Scientist: The target is a bacterial glyoxalase/bleomycin resistance/extradiol dioxygenase family protein: MLHHVSFGVADIERSAAFYDAVLGALGYVRVWEDLRPNEPDQAVGYGLPGGGDKFTLKLRDERARSPGAGFHLAFAAPSRQAVSQFHQAALAHGGVDNGGPGLRAHYGPTYFAAFVIDPDGHHIEAVCKSER

The starting nanobody, numbered sequentially along its chain, is: DVQLVESGGGSVQAGGSLRLSCAASGRTSSINQMAWFRQAPGKEREFVVAILLRSGFTSYADSVKGRFTISVDNAKDTVYLQMNSLKPEDTAVYYCAAALRKRGPREFYDYWGLGTQVTVSS

Predicted complex (target, then binder):
């Protein structure tokens, strides 16, 4: 279905520190980087250990920002505990709370999710659809 | 061009330790990432560990976390794999791999060593 997604970010080091923590809570790791200080075409990629990048941060200038209302990206979480850890990590690393870990029955009987806003204003979610 | 040569393989009893080395030569300044993979007979090659050389960021397969440690020497031409608390299921040929610096996402490792055998007996 989706092969990969990238976000434009204003500060690659800040965004990488945030996503190292929040995606680390979900079992995703930094699998690729192209960091060259003071150069415009920098990026950091995330995915499963040993795999290719599925989520990438791309450095853009001050015009980098979230697409706005209605934009949303949900990451698959391996457990309800991982959803809670994602939320805690985001709040500890400069994210903004947008809905605490919990069941969202309107989306399904086992839909357990947490919602945060990243440092560039992107609305993101971690979701687990299992009872565990 | 880059050449990768593994060494340090051998036979050890369960619970023992081994240290693998991967010496890189040639145009090593273009290497962005180093990794170890392993392949047991009749199985697919599997990821063991990687290190991103600029940041030092490491990632480990779940099966080896807490037991294996990757490191790089100061010259960054050699990476090591310290393997502790070895189990019979760690028996495999271990391969070193390197990826070059590229603009854009990584898809493959560009260079591979020929491998070194590790055998862990009970």
């Amino acid at each position: 279905m989706l092969h990969h997604v990238s976000f434009g970010v204003a500060d690659i080091e800040r965004s990488a520190a945030f996503y190292d923590a929040v995606l680390g809570a979900l079992g995703y790791v930094r699998v690729w980087e192209d960091l060259r200080p003071n150069e415009p075409d920098q990026a950091v990629g995330y995915g499963l250990p040993g795999g290719g990048d599925k989520f990438t941060l791309k450095l853009r200038d001050e015009r980098a920002r979230s697409p706005g209302a209605g934009f949303h990206l949900a990451f698959a979480a391996p457990s309800r505990q991982a959803v809670s850890q994602f939320h805690q990590a985001a709040l500890a690393h400069g994210g903004v709370d947008n809905g605490g870990p919990g069941l969202r029955a309107h989306y399904g009987p086992t839909y357990f999710a947490a919602f945060v806003i990243d440092p560039d204003g992107h609305h993101i979610e971690a979701v687990c659809k299992s009872e565990r | 061009d880059v050449q990768l040569v593994e060494s340090g393989g051998g036979s050890v009893q369960a619970g023992g330790s081994l240290r693998l080395s991967c010496a890189a030569s040639g145009r090593t300044s273009s290497i962005n990432q180093m990794a170890w993979f392993r392949q047991a007979p009749g199985k697919e090659r599997e990821f063991v560990v990687a290190i991103l050389l600029r940041s030092g960021f490491t990632s480990y397969a779940d099966s080896v976390k807490g037991r294996f440690t990757i490191s790089v020497d100061n010259a960054k031409d050699t990476v090591y794999l310290q393997m502790n608390s070895l189990k019979p299921e760690d028996t495999a040929v271990y391969y070193c791999a390197a990826a070059l610096r590229k603009r854009g996402p990584r898809e493959f490792y560009d260079y591979w060593g020929l491998g070194t055998q590790v055998t862990v007996s009970s």

Colleague: Every structure and binding effect here is computed rather than measured.

Scientist: Is the K102P mutant, in CDR3, better, worse or the same as the starting design?

Colleague: Predicted to be about the same, so the start remains the incumbent. K102 only grazes the target's W32, and proline makes no lasting contact. Nearby, the binder's R106 loses a hydrogen bond to the target's G51 backbone, while its R103 is no longer close to the like-charged target R36. Those changes may offset each other.

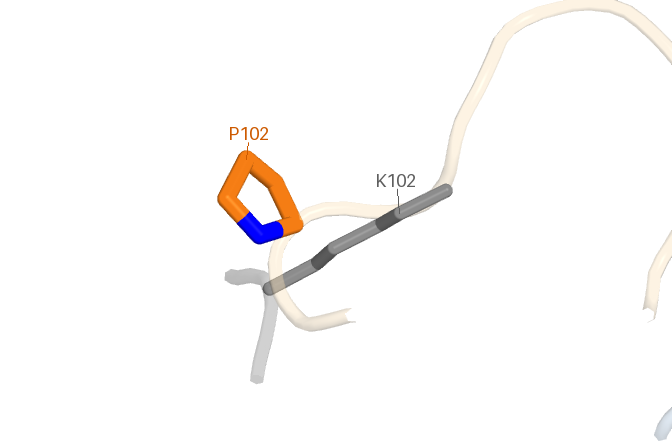
K102P, with no target residue near enough to draw; close-ups show the old side chain in gray, the new one in orange and target residues in blue. The close-ups each come from a single predicted structure, whose polar contacts are dashed; the discussion ignores those that don't recur across predictions.

Scientist: Is R54N, in CDR2, likely to gain or lose affinity?

Colleague: Likely neither, so the incumbent stays. Arginine rests against the target's L35 and hydrogen-bonds to its backbone. The shorter asparagine keeps the bond without the packing, which suggests arginine's length matters little. The binder's R101 also comes against the target's R36, and its R106 loses the bond to G51.

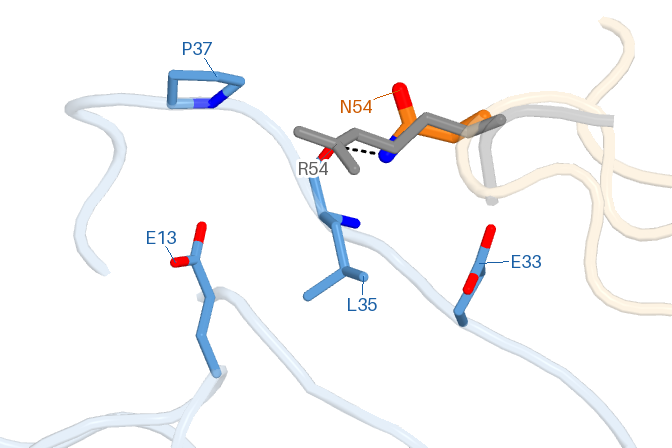
R54N beside the target's E13, E33, L35 and P37.

Scientist: Does Q33R, in CDR1, improve or worsen binding?

Colleague: It is predicted to improve it and becomes the incumbent. The local contacts don't explain why: glutamine hydrogen-bonds to the target's V31 backbone, whereas arginine only brushes V31 and W32. The binder's N32 and R106 also lose bonds to the target backbone. The benefit may be indirect, since the binder's F57 now reaches the target's V29 and its K102 meets D34, albeit near the positive R36.

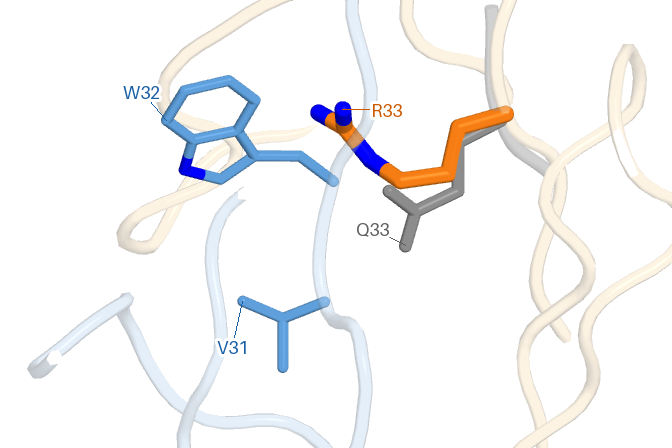
Q33R beside the target's V31 and W32.

Scientist: Does A99R, in CDR3, give the target a stronger partner than the incumbent?

Colleague: No, a weaker one by prediction, so it is dropped. Alanine has no lasting contact, while arginine lies against the target's W32 and forms a salt bridge with D53. The binder's N32 and R33 gain hydrogen bonds too, but its K102 leaves the target's D34. Perhaps the bulky side chain disturbs how CDR3 sits.

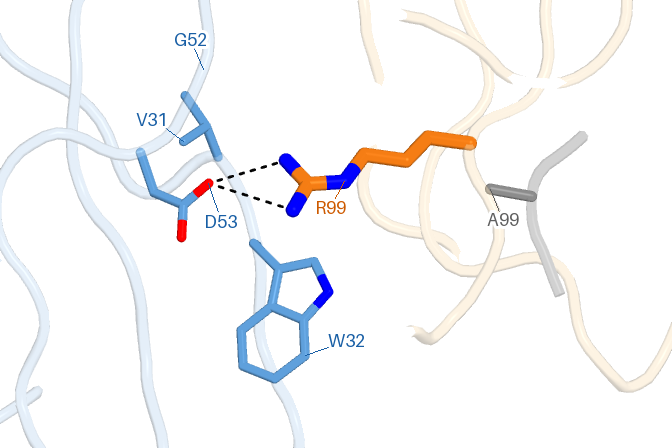
A99R with the target's V31, W32, G52 and D53.

Scientist: Evaluate R103L, also in CDR3: better binder, worse binder or equivalent?

Colleague: A worse binder in the model, and it is not kept. R103 lies against the target's W32 and D34, forms salt bridges with D34 and D41, and hydrogen-bonds to the D41 backbone, though it sits near R36. Leucine holds none of these contacts, and the binder's F57 comes away from the target's V29. A greasy side chain seems poorly suited to this charged patch.

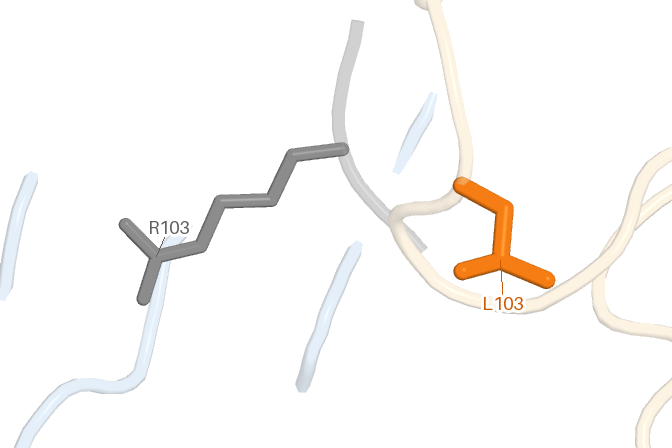
R103L, with the old binder overlaid on the new pose and no target residue near enough to draw.

Scientist: Is R106K, further along CDR3, better, worse or the same as the incumbent?

Colleague: Predicted to be the same, so arginine stays. It only skims the target's G51, G52 and D53, while lysine settles against G50 and G51. Trading one long, positive side chain for another apparently changes little beside this glycine-rich loop.

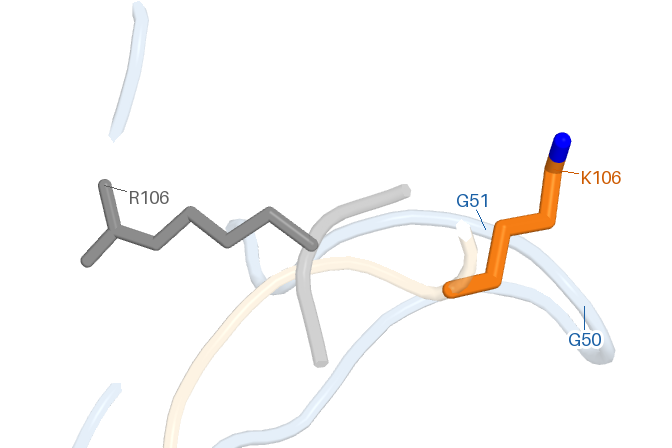
R106K by the target's G50 and G51, with the old binder overlaid on the new pose.

Scientist: Is R103W likely to gain or lose affinity?

Colleague: Likely to lose it, so the incumbent stands. The salt bridges to the target's D34 and D41 disappear, leaving only a hydrogen bond from the binder's backbone to the target's W32. A large ring evidently does not replace arginine's polar network.

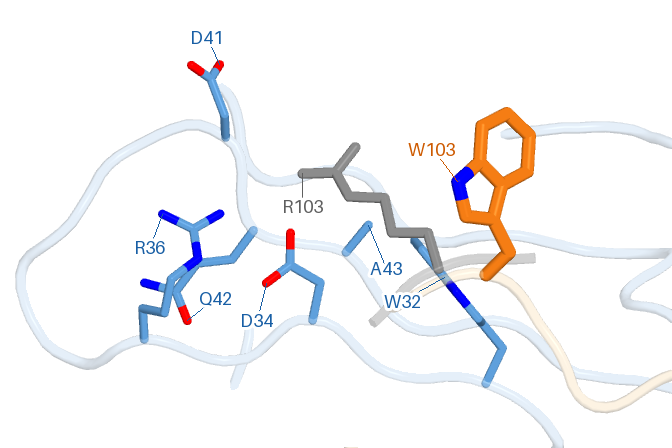
R103W with the target's W32, D34, R36, D41, Q42 and A43.

Scientist: Does R103Y improve or worsen binding?

Colleague: It is predicted to worsen it and is set aside. Despite its hydroxyl, tyrosine takes over none of arginine's bonds to the target's D34 and D41, and makes only glancing contact with W32. The binder's N32 regains a bond to the target's E33 backbone, apparently too little to compensate.

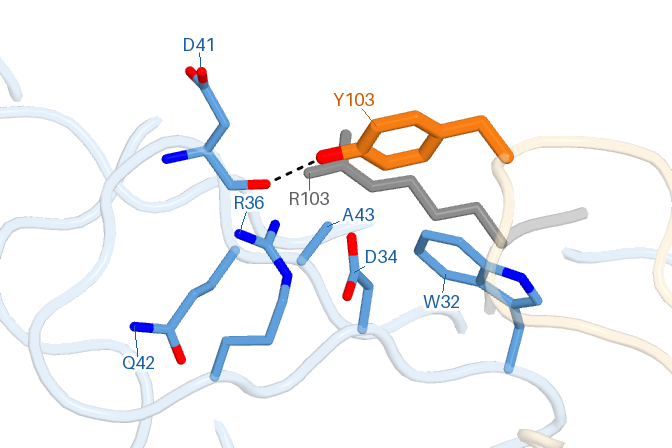
R103Y with the target's W32, D34, R36, D41, Q42 and A43.

Scientist: Does R103D give the target a stronger partner?

Colleague: No, an equivalent one by prediction, so R103 stays. Aspartate loses all of arginine's contacts, so those salt bridges cannot be indispensable. Gains elsewhere may compensate: the binder's S55 bonds to the target's R30, its N32 bonds to the E33 backbone, and its R106 lies against W32. Aspartate may also tolerate water better than leucine or the aromatics, but the contacts don't settle it.

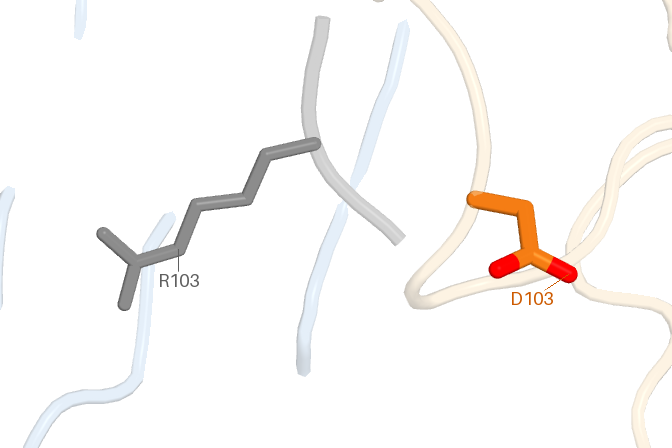
R103D, with the old binder overlaid on the new pose and no target residue near enough to draw.

Scientist: Evaluate P105S, in CDR3: better, worse or equivalent?

Colleague: A better binder in the model, and the new incumbent, carrying Q33R with it. Proline just brushes the target's W32, whereas serine's backbone hydrogen-bonds to the target's D53. Removing the proline ring frees a backbone NH and loosens the loop, either of which could help it fit.

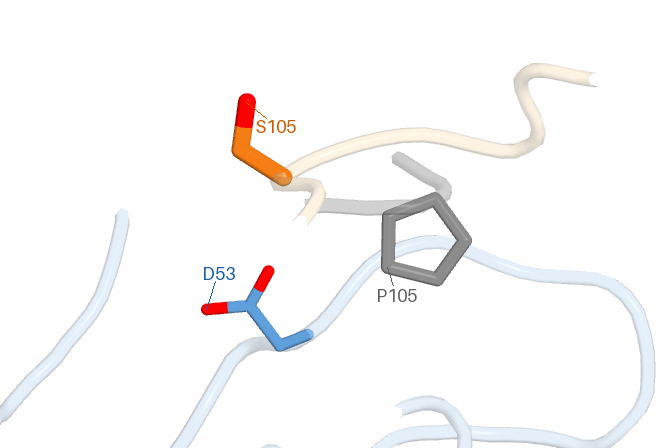
P105S by the target's D53, with the old binder overlaid on the new pose.

Scientist: With S105 in place, is A99R better, worse or the same?

Colleague: Predicted to be far worse, and it is discarded. Arginine again adds contact with the target's W32 and a salt bridge to D53 where alanine has none, but now the pose shifts. CDR1 gains contacts while CDR2 loses them: the binder's L52 leaves the target's W32, and its R54 loses a backbone bond to E33 and contact with P37. The salt bridge seems to come at the expense of the overall fit.

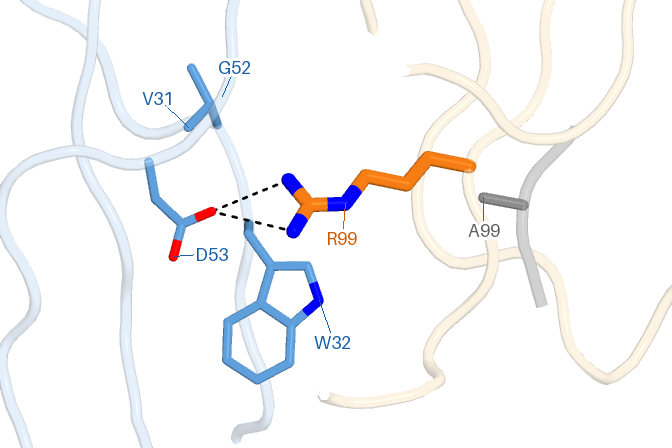
A99R in the S105 background, with the target's V31, W32, G52 and D53.

Scientist: Is R103L likely to gain or lose affinity on this incumbent?

Colleague: Likely to lose it, so it is not adopted. Leucine again keeps none of arginine's contacts with the target's W32, D34 and D41. The binder's K102 also loses its salt bridge to D34, and the binder's R101, which moves against that aspartate, does not appear to make up for it.

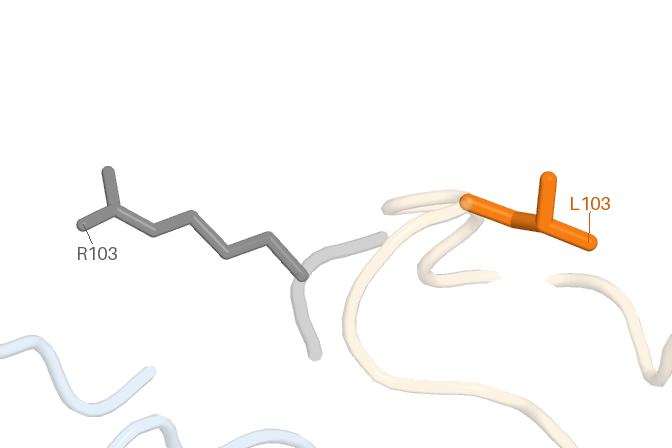
R103L in the S105 background, with the old binder overlaid on the new pose and no target residue near enough to draw.

Scientist: Does F57H, in CDR2, improve or worsen binding?

Colleague: Neither; it looks neutral in the prediction, so F57 stays. Phenylalanine rests on the target's D20, V29 and R30. Histidine gives up V29 but keeps the other two and adds a hydrogen bond to D20, while the binder's R54 and S105 each lose a backbone bond. Either flat ring seems to suit this partly polar surface.

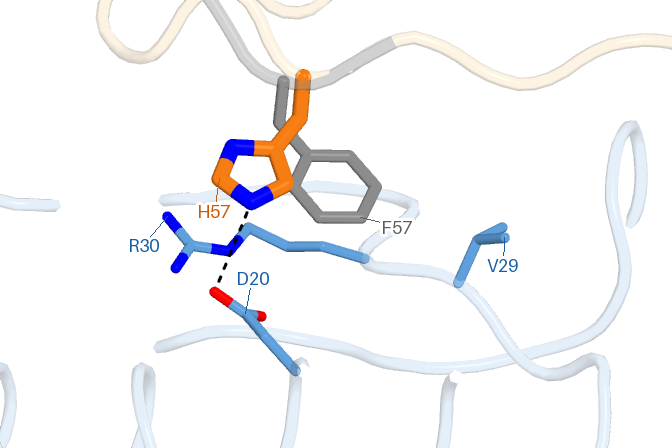
F57H against the target's D20, V29 and R30.

Scientist: Does R106G give the target a stronger partner?

Colleague: Yes, a stronger one by prediction, and it becomes the incumbent. Arginine only skims the target's G52 and D53, while glycine forms a backbone-to-backbone hydrogen bond with G51. Since lysine made no difference earlier, shedding the long side chain plausibly lets the loops approach each other. The binder's E107 moves from the target's G50 to G52, and its S55 gains a bond to R30. Its S105 loses the bond to D53, so that contact appears dispensable.

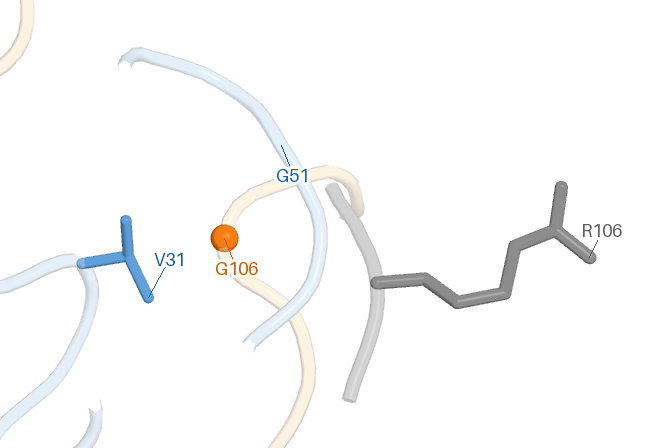
R106G by the target's V31 and G51, with the old binder overlaid on the new pose.

Scientist: Evaluate S55A, in CDR2: better, worse or equivalent?

Colleague: A far worse binder in the model, so serine stays. Its side chain hydrogen-bonds to the target's R30 and E33, while alanine keeps only the backbone bond to E33. The binder's E107 also leaves the target's G52. The mutation removes just a hydroxyl, which suggests that group is an important anchor between the two charged residues.

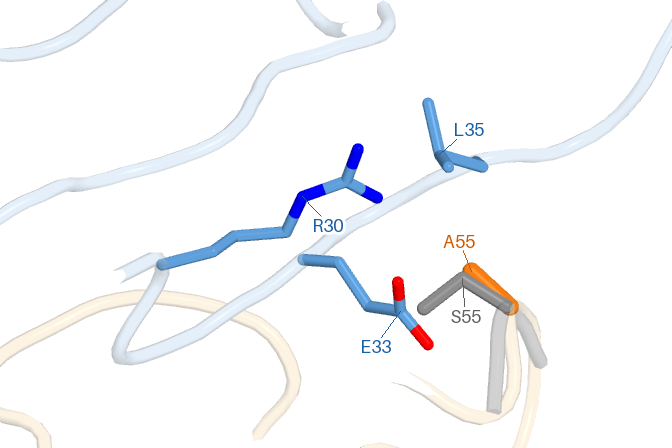
S55A with the target's R30, E33 and L35.

Scientist: Which design is best overall?

Colleague: The one carrying Q33R, P105S and R106G, predicted to bind far better than the start, with a confidently modelled interface: DVQLVESGGGSVQAGGSLRLSCAASGRTSSINRMAWFRQAPGKEREFVVAILLRSGFTSYADSVKGRFTISVDNAKDTVYLQMNSLKPEDTAVYYCAAALRKRGSGEFYDYWGLGTQVTVSS

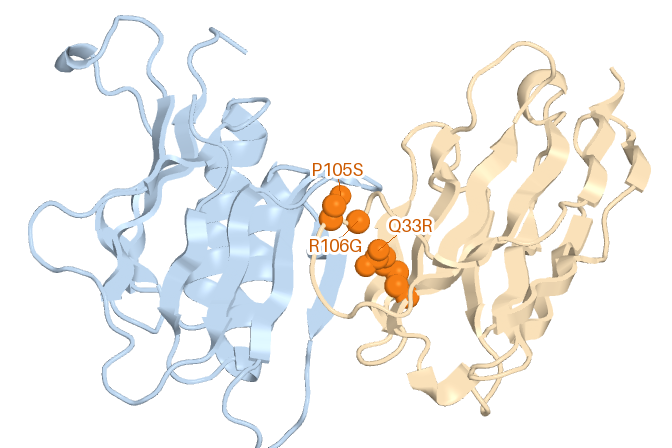
The final complex, with the target in pale blue, the binder in pale orange and side chains that differ from the start as orange spheres.

Scientist: What does this target want from a binder?

Colleague: The predictions favor CDR2 lying along the target's V29 to E33 strand, with L52 supplying hydrophobic contact and a small hydroxyl at binder position 55 bridging the target's R30 and E33. Position 57 takes phenylalanine or histidine, and asparagine matched arginine at 54 in the starting design. The binder's framework F47 covers the target's P49 and G50, though it is never varied. In CDR1, arginine is favored over glutamine at 33, for unclear reasons.

In CDR3, the binder's K102 and R103 meet the target's acidic D34, with R103 also reaching D41, although aspartate at 103 fares about as well. Serine at 105 and glycine at 106 are favored, probably because they let the backbone bond to the target's W32 and G51. The predictions argue against leucine or aromatics at 103, removing the hydroxyl at 55, and replacing the small A99 with arginine, even though that adds a salt bridge.